Researcher: The target is a type II toxin-antitoxin system HicA family toxin from Candidatus Daviesbacteria: MPKIYTPKQVLSKFKKLGFVEDRQSGSHKILFHPQTQARAVIPVHIKELPKGTFAAILRESKITKKEFERV

The starting antibody Fv, numbered sequentially along each chain, is: VH: QVQLVQSGAEVKKPGSSVKVSCKASGGSISNVITSWVRQAPGQGLEWMGGIDPILGVVNYAQKFQGRVTITADESTSTAYMELSSLRSEDTAVYYCARGDEKSENHYLYFGVWGQGTLVTVSS VL: AIRMTQSPSSVSASVGDRVTITCRASQGIKKRLAWYQQKPGRAPKLLISTASTLQSGVPSRFSGGGSGRGFTLTISSLQLEDFATYYCQQSQSKVRTFGQGTKVEIK

In silico complex, binder last:
């Protein structure tokens, strides 16, 4: 399993999980899921997401690591 | 590309239930939301609900809440819609529909449709 | 639920006419709107997604526009195969809704 993800990788996987872009707020893209209404806030102006930031994205979006890695 | 093939037409009595299947051929149902849309004779399109199999989320239109159950079997690439307590006004063509995985925002829009299943409810 | 109201309910037109169909949402839906074409006895066909994005294989005489609450579908030069019923559909909320439909008939 990859230990470190880029913003582009996270965005791609979240779109495959059904998240759509809502807006960009400065250095962050804001996604939501039409059926769950969950939100994902993804920093886009960094090369790699710190592990804590990635964990927080999964937690807020209500996506498990297992679900994320299925796509 | 992916094709949705639905089960055949059914004639039902009031008070009974119907379960319609929708098999995805040439693709998986895992990375899409599969929705059910019905159309009564001479009437418009009516969204009933949809399922996301990966997240295990199902949403229903309020009108059908409590009477409709939408499920999916990823191993057979088949979605199901079961409508209970049938009434004559439930006579309609029932479609399954989903996004085309190659399209942007395919979770929002219905690029792929089944052929429709006529359900007739009469005594 | 977000209500979608189409106008007109029907239009009689001749080949070559320009036809415009409108769709209004009861609340803002950004550009999360699709247009479908349906011929009798057939499943609907997606024409336009995201208010204005033409789907592959759809003739360029079809175009869409709008955002927020007001949207249009335009057929610039109506052809025989375009006589059908057209529906808009919003995807802003988890509960999808369709407009009531607009029937385009031969004059």
């Amino acid at each position: 399993m990859p230990k470190i993800y880029t913003p582009k990788q996270v965005l791609s996987k979240f779109k495959k999980l059904g998240f759509v872009e809502d807006r960009q707020s400065g250095s962050h893209k804001i996604l939501f899921h039409p059926q769950t209404q969950a939100r994902a806030v993804i920093p886009v102006h960094i090369k790699e997401l710190p592990k804590g930031t990635f964990a927080a994205i999964l937690r807020e979006s209500k996506i498990t690591k297992k679900e994320f890695e299925r796509v | 590309q992916v094709q949705l093939v639905q089960s055949g037409a059914e004639v039902k009595k009031p008070g009974s239930s119907v379960k319609v299947s929708c098999k995805a051929s040439g693709g998986s149902i895992s990375n899409v939301i599969t929705s059910w849309v019905r159309q009564a004779p001479g009437q418009g399109l009516e969204w009933m609900g949809g399922i996301d199999p990966i997240l295990g989320v199902v949403n229903y239109a309020q009108k059908f809440q409590g009477r409709v159950t939408i499920t999916a079997d990823e191993s057979t690439s088949t979605a199901y819609m079961e409508l209970s307590s049938l009434r004559s006004e439930d006579t309609a063509v029932y479609y399954c529909a989903r996004g085309d995985e190659k399209s942007e925002n395919h979770y929002l829009y219905f690029g792929v449709w089944g052929q429709g299943t006529l359900v007739t409810v009469s005594s | 639920a977000i209500r979608m109201t189409q106008s007109p309910s029907s239009v009689s037109a001749s080949v070559g006419d320009r036809v415009t169909i409108t769709c209004r949402a009861s609340q803002g839906i950004k550009k999360r709107l699709a247009w479908y074409q349906q011929k009798p006895g057939r499943a609907p066909k997606l024409l336009i997604s995201t208010a204005s994005t033409l789907q592959s294989g759809v003739p360029s005489r079809f175009s869409g526009g709008g955002s927020g609450r007001g949207f249009t579908l335009t057929i610039s030069s109506l052809q025989l195969e375009d006589f059908a019923t057209y529906y808009c559909q919003q995807s802003q909320s988890k509960v999808r809704t369709f407009g009531q439909g607009t029937k385009v008939e031969i004059k």

Modeller: All structures and binding outcomes here come from computation, not measurement.

Researcher: What happens with heavy-chain asparagine 31 to leucine and tyrosine 107 to asparagine, plus light-chain arginine 96 to lysine?

Modeller: The combination is predicted to be deleterious. In the parent sequence, Tyr107 in CDR-H3 hydrogen-bonds to the target's Lys16 backbone and rests against Gly18, while the other two only graze the target. The candidate has no reliable pose, leaving the cause unclear.

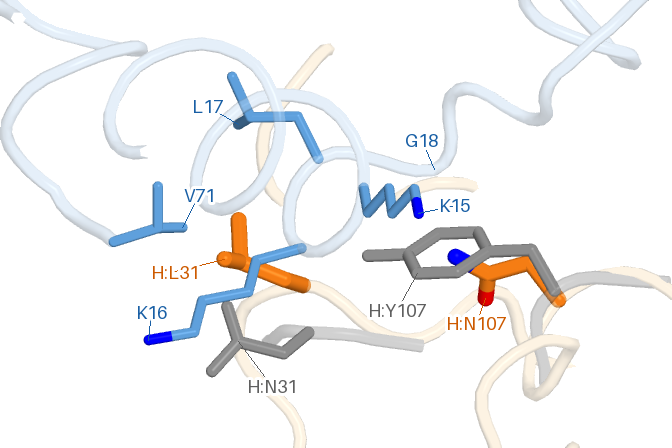
Heavy-chain tyrosine 107 to asparagine and asparagine 31 to leucine, overlaid on the parent pose, with old side chains gray, new ones orange and target residues, including Lys16 and Gly18, blue. Each close-up shows one of several predicted models, with close polar atoms joined by dashes; the text counts only contacts that most of the models share.

Researcher: And heavy-chain tyrosine 107 to phenylalanine alone?

Modeller: That is predicted to be neutral. The hydrogen bond goes, but the ring lies against target Lys16, Leu17 and Gly18, suggesting that packing can substitute for it. Tyrosine stays.

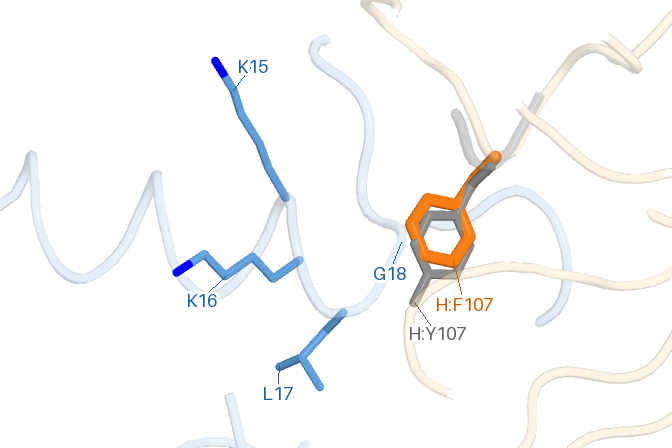
Heavy-chain tyrosine 107 to phenylalanine beside target Lys16, Leu17 and Gly18.

Researcher: What about heavy-chain serine 30 to methionine, isoleucine 54 to tyrosine and leucine 108 to phenylalanine, with light-chain lysine 30 to arginine?

Modeller: These are predicted to be deleterious. Leu108 originally sits against target Val20 and Pro34, and Lys30 pairs with target Asp22. Every replacement adds bulk, but without a dependable pose, crowding is only a guess.

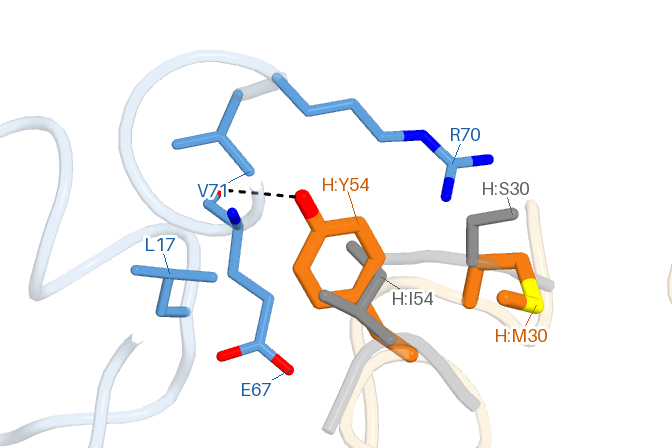
Heavy-chain isoleucine 54 to tyrosine and serine 30 to methionine, with target Leu17, Glu67 and Arg70.

Researcher: Suppose the heavy chain takes serine 30 to isoleucine, isoleucine 33 to valine, isoleucine 51 to valine and asparagine 105 to glycine?

Modeller: The prediction is deleterious, with the binding position uncertain. Of these residues, only Ile33 has substantial contact, against target Gln35. Shortening it might weaken that fit, but its effect is not isolated.

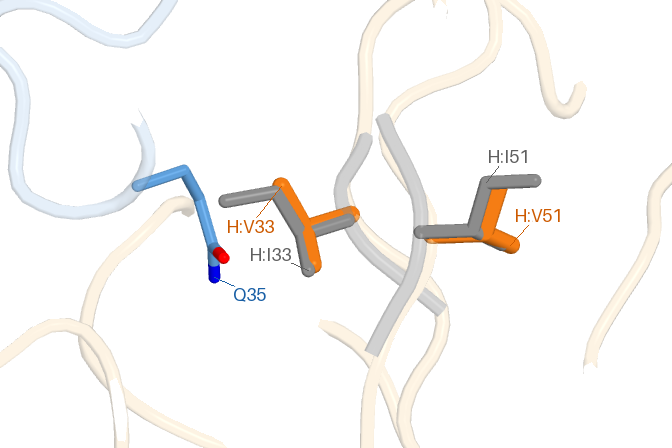
Heavy-chain isoleucine 33 to valine and isoleucine 51 to valine near target Gln35.

Researcher: How about heavy-chain isoleucine 51 to threonine, leucine 55 to proline, asparagine 59 to threonine and tyrosine 107 to asparagine?

Modeller: This set is predicted to be deleterious and yields no trustworthy pose. It removes both Tyr107 and Leu55, which covers target His33, Ile63 and Glu67 from CDR-H2, so lost packing may contribute.

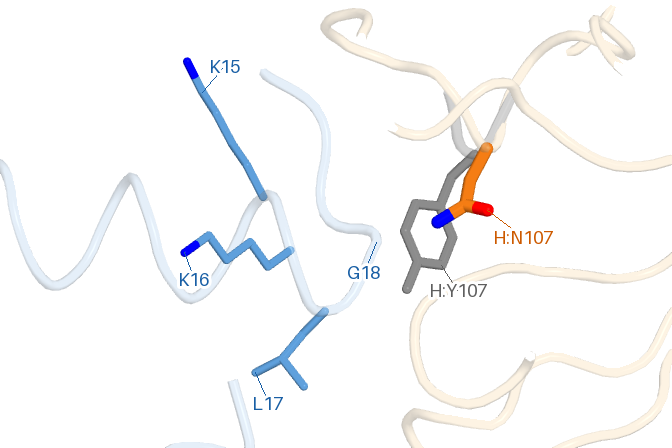
Heavy-chain tyrosine 107 to asparagine, overlaid on the parent pose near target Lys16 and Gly18.

Researcher: What does heavy-chain aspartate 52 to alanine do?

Modeller: It is predicted to be strongly beneficial and enters the parent sequence. Asp52 hydrogen-bonds to target His33, whereas alanine makes no lasting contact. Heavy-chain Asn31 now bonds to the target's Lys16 backbone, Ile54 meets Leu17 and Asn105 meets Val20, although Gly50 and Leu55 lose contacts. Burying the carboxylate may cost more than its hydrogen bond repays.

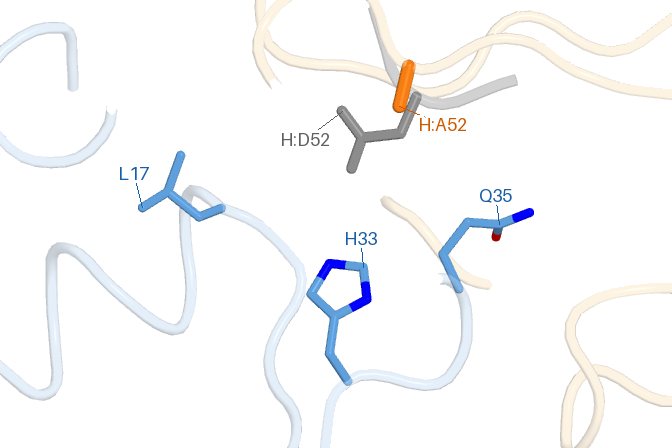
Heavy-chain aspartate 52 to alanine near target Leu17, His33 and Gln35.

Researcher: From there, heavy-chain tyrosine 107 to leucine?

Modeller: Leucine is predicted to be deleterious. Tyrosine now spans target Leu17, Gly18 and His33, while leucine keeps only Gly18. Heavy-chain Asn31 and light-chain Arg96 also lose hydrogen bonds. Despite added CDR-H2 packing, leucine seems a poorer fit.

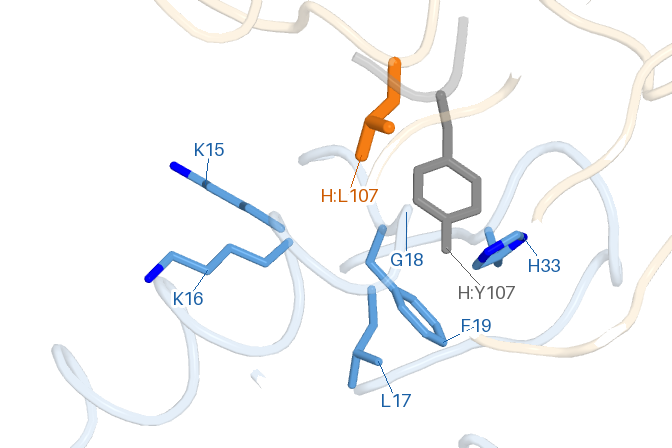
Heavy-chain tyrosine 107 to leucine beside target Leu17, Gly18 and His33.

Researcher: And light-chain arginine 32 to tyrosine?

Modeller: This replacement is predicted to be neutral, so arginine stays. In CDR-L1, a salt bridge to target Asp22 becomes a hydrogen bond, and the ring contacts target Val20 and Phe32. That packing plausibly offsets the lost charge pairing.

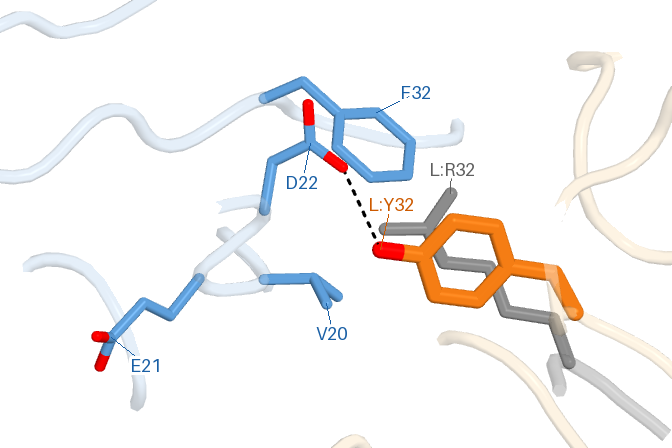
Light-chain arginine 32 to tyrosine with target Val20, Asp22 and Phe32.

Researcher: What of heavy-chain asparagine 31 to valine, leucine 55 to asparagine and tyrosine 107 to methionine, alongside light-chain lysine 30 to arginine?

Modeller: Together they are predicted to be deleterious. Val31 trades the bond to target Lys16 for contact with Leu17, Asn55 bonds to His33, and Met107 exchanges Leu17 for Pro34. Arg30 preserves the salt bridge. No single culprit emerges.

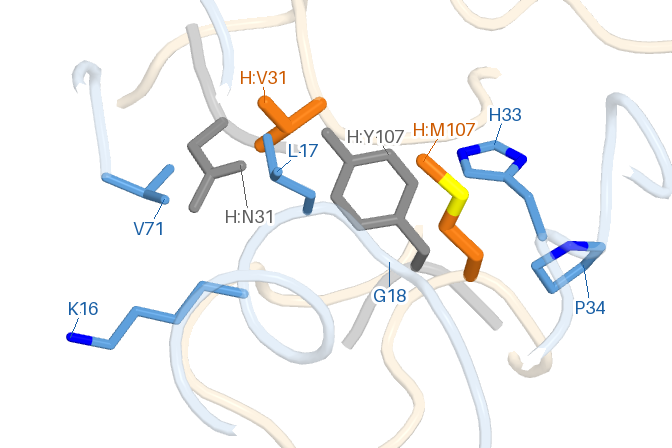
Heavy-chain tyrosine 107 to methionine and asparagine 31 to valine near target Lys16, Leu17 and His33.

Researcher: Heavy-chain leucine 55 to glutamine by itself?

Modeller: Glutamine is predicted to be deleterious. It retains leucine's packing against target His33 and adds hydrogen bonds to His33 and the Leu17 backbone. These may not compensate for stripping water from the amide, suggesting a preference for a nonpolar side chain.

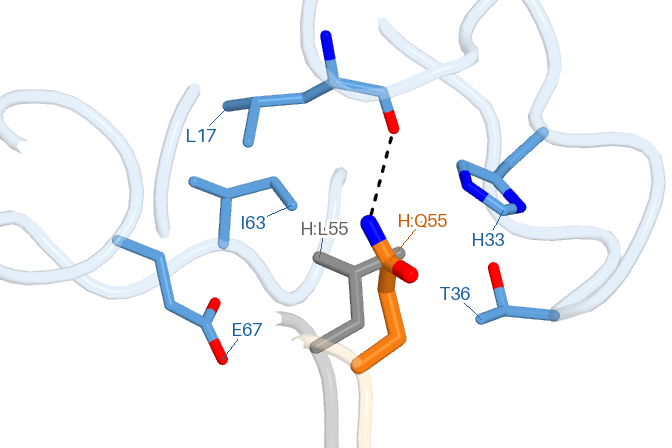
Heavy-chain leucine 55 to glutamine with target Leu17, His33 and Thr36.

Researcher: Consider heavy-chain asparagine 31 to aspartate, valine 57 to tyrosine and leucine 108 to valine.

Modeller: That candidate is predicted to be strongly deleterious. Asp31 swaps a backbone hydrogen bond for a salt bridge with target Lys16, Tyr57 presses against His33, Gln35 and Thr36, and Val108 keeps leucine's partners. Tyr107 loses target His33, but the contacts hardly explain so large a drop.

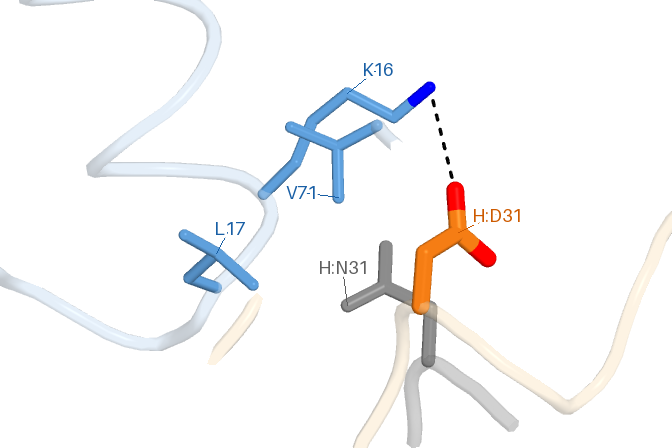
Heavy-chain asparagine 31 to aspartate beside target Lys16.

Researcher: What about light-chain lysine 30 to tryptophan?

Modeller: It is predicted to be deleterious. Lysine forms a salt bridge with target Asp22, which tryptophan merely brushes, so the positive charge probably matters.

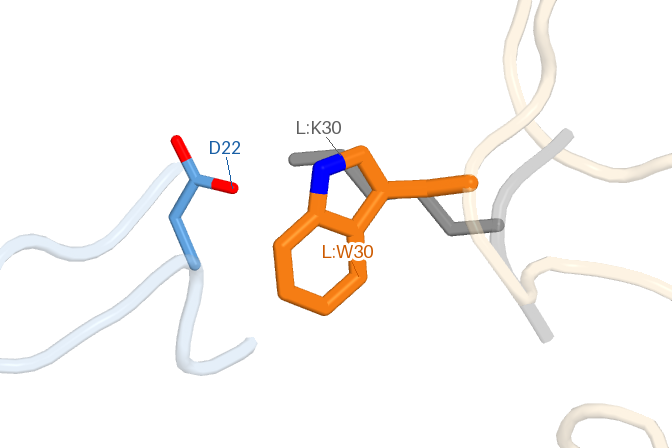
Light-chain lysine 30 to tryptophan beside target Asp22.

Researcher: And heavy-chain isoleucine 33 to tyrosine and tyrosine 107 to leucine, with light-chain lysine 94 to arginine?

Modeller: The three are predicted to be deleterious. Tyr33 still meets target Gln35, and Arg94 adds bonds to the target backbone from Pro34 to Thr36. Leu107 loses target His33 and may contribute, given its result alone.

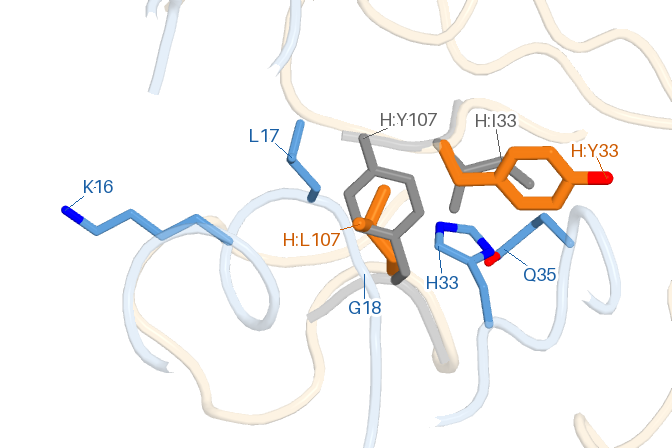
Heavy-chain tyrosine 107 to leucine and isoleucine 33 to tyrosine near target His33 and Gln35.

Researcher: How do heavy-chain asparagine 59 to histidine and tyrosine 107 to tryptophan fare with light-chain lysine 30 to arginine and serine 91 to tyrosine?

Modeller: They are predicted to be deleterious. His59 keeps a bond to target Gln35, Trp107 adds Gln35 to tyrosine's partners, and Arg30 still pairs with Asp22. Heavy-chain Asn105 loses target Val20, but the contacts offer no clear explanation.

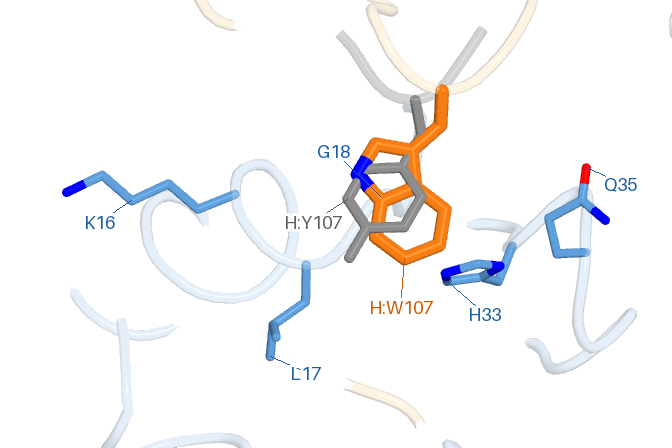
Heavy-chain tyrosine 107 to tryptophan with target Leu17, Gly18, His33 and Gln35.

Researcher: What does heavy-chain tyrosine 107 to proline give?

Modeller: Proline is predicted to be beneficial and joins the parent sequence. It keeps target Gly18 and exchanges Leu17 and His33 for Val20 and Pro34. Heavy-chain Gly50 and Ile54 gain backbone hydrogen bonds to target Gln35 and Arg70, while heavy-chain Asn31 and light-chain Arg96 lose their bonds. Unlike leucine, proline may stiffen CDR-H3 in a shape suited to this nonpolar patch.

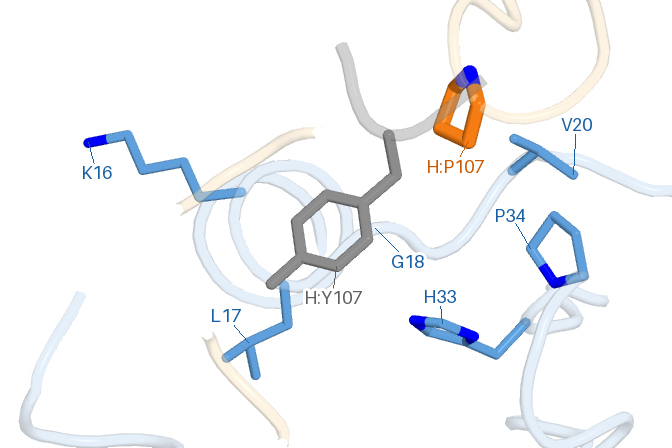
Heavy-chain tyrosine 107 to proline near target Gly18, Val20 and Pro34.

Researcher: Now heavy-chain serine 30 to threonine, proline 53 to valine and glutamate 104 to proline, plus light-chain arginine 32 to tyrosine?

Modeller: The group is predicted to be beneficial, and all four carry forward. Tyr32 replaces the salt bridge to target Asp22 with a hydrogen bond and retains contact with Phe32, but it was neutral alone earlier. The heavy-chain positions make no persistent target contact before or after, so any contribution may come through loop shape.

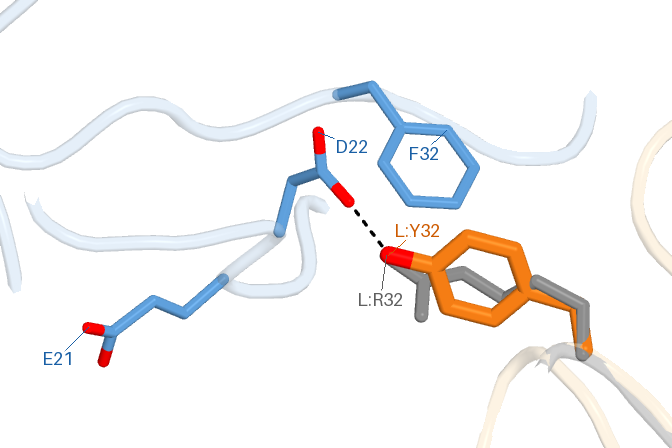
Light-chain arginine 32 to tyrosine beside target Asp22 and Phe32.

Researcher: And heavy-chain asparagine 31 to threonine and threonine 34 to valine, with light-chain glutamine 92 to serine?

Modeller: These are predicted to be beneficial and are retained. Thr31 settles against target Lys16, which asparagine only skims, Val34 makes no stable target contact, and Ser92 gives up a backbone bond to target Gln37. Heavy-chain Ile54 now packs against target Arg70, and framework Glu74 forms a salt bridge with it. Credit belongs to the group.

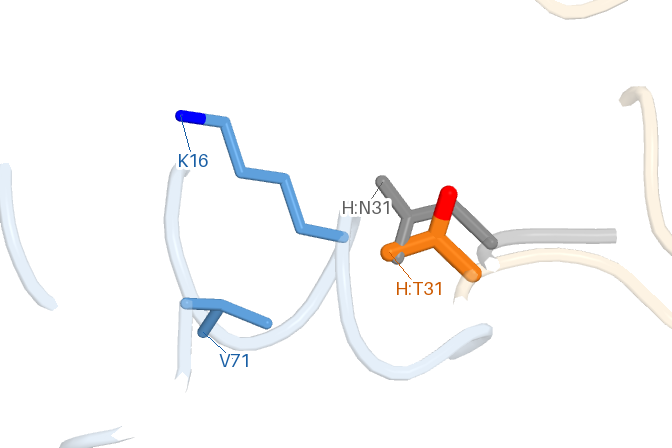
Heavy-chain asparagine 31 to threonine near target Lys16 and Val71.

Researcher: Which candidate is best overall?

Modeller: This last one, predicted to bind far better than the start, with a confidently modelled interface: VH: QVQLVQSGAEVKKPGSSVKVSCKASGGSITTVIVSWVRQAPGQGLEWMGGIAVILGVVNYAQKFQGRVTITADESTSTAYMELSSLRSEDTAVYYCARGDEKSPNHPLYFGVWGQGTLVTVSS VL: AIRMTQSPSSVSASVGDRVTITCRASQGIKKYLAWYQQKPGRAPKLLISTASTLQSGVPSRFSGGGSGRGFTLTISSLQLEDFATYYCQQSSSKVRTFGQGTKVEIK

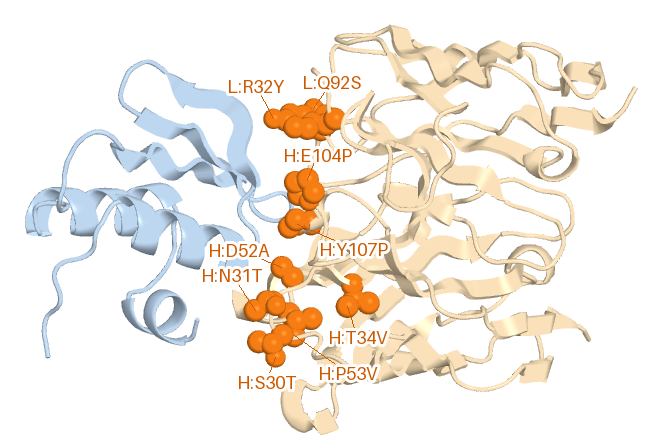
The final complex, with the target pale blue, the binder pale orange and changed side chains as orange spheres.

Researcher: What does this target want from a binder?

Modeller: The predictions favor close, largely nonpolar packing around the target's His33 to Thr36 stretch. Heavy-chain Ile33, Ala52, Leu55 and Val57 supply it, while Gly50 and Asn59 hydrogen-bond to Gln35. Heavy-chain Ile54 meets target Leu17, and Pro107 and Leu108 cover target Gly18, Val20, Phe32 and Pro34.

Charge appears useful where it has a partner: light-chain Lys30 with target Asp22, and heavy-chain Glu74 with target Arg70. Light-chain position 32 accepts arginine or tyrosine.

The predictions argue against aspartate at heavy-chain 52, glutamine at 55, leucine at 107 and tryptophan at light-chain 30. Extra hydrogen bonds or bulk alone do not ensure better predicted binding.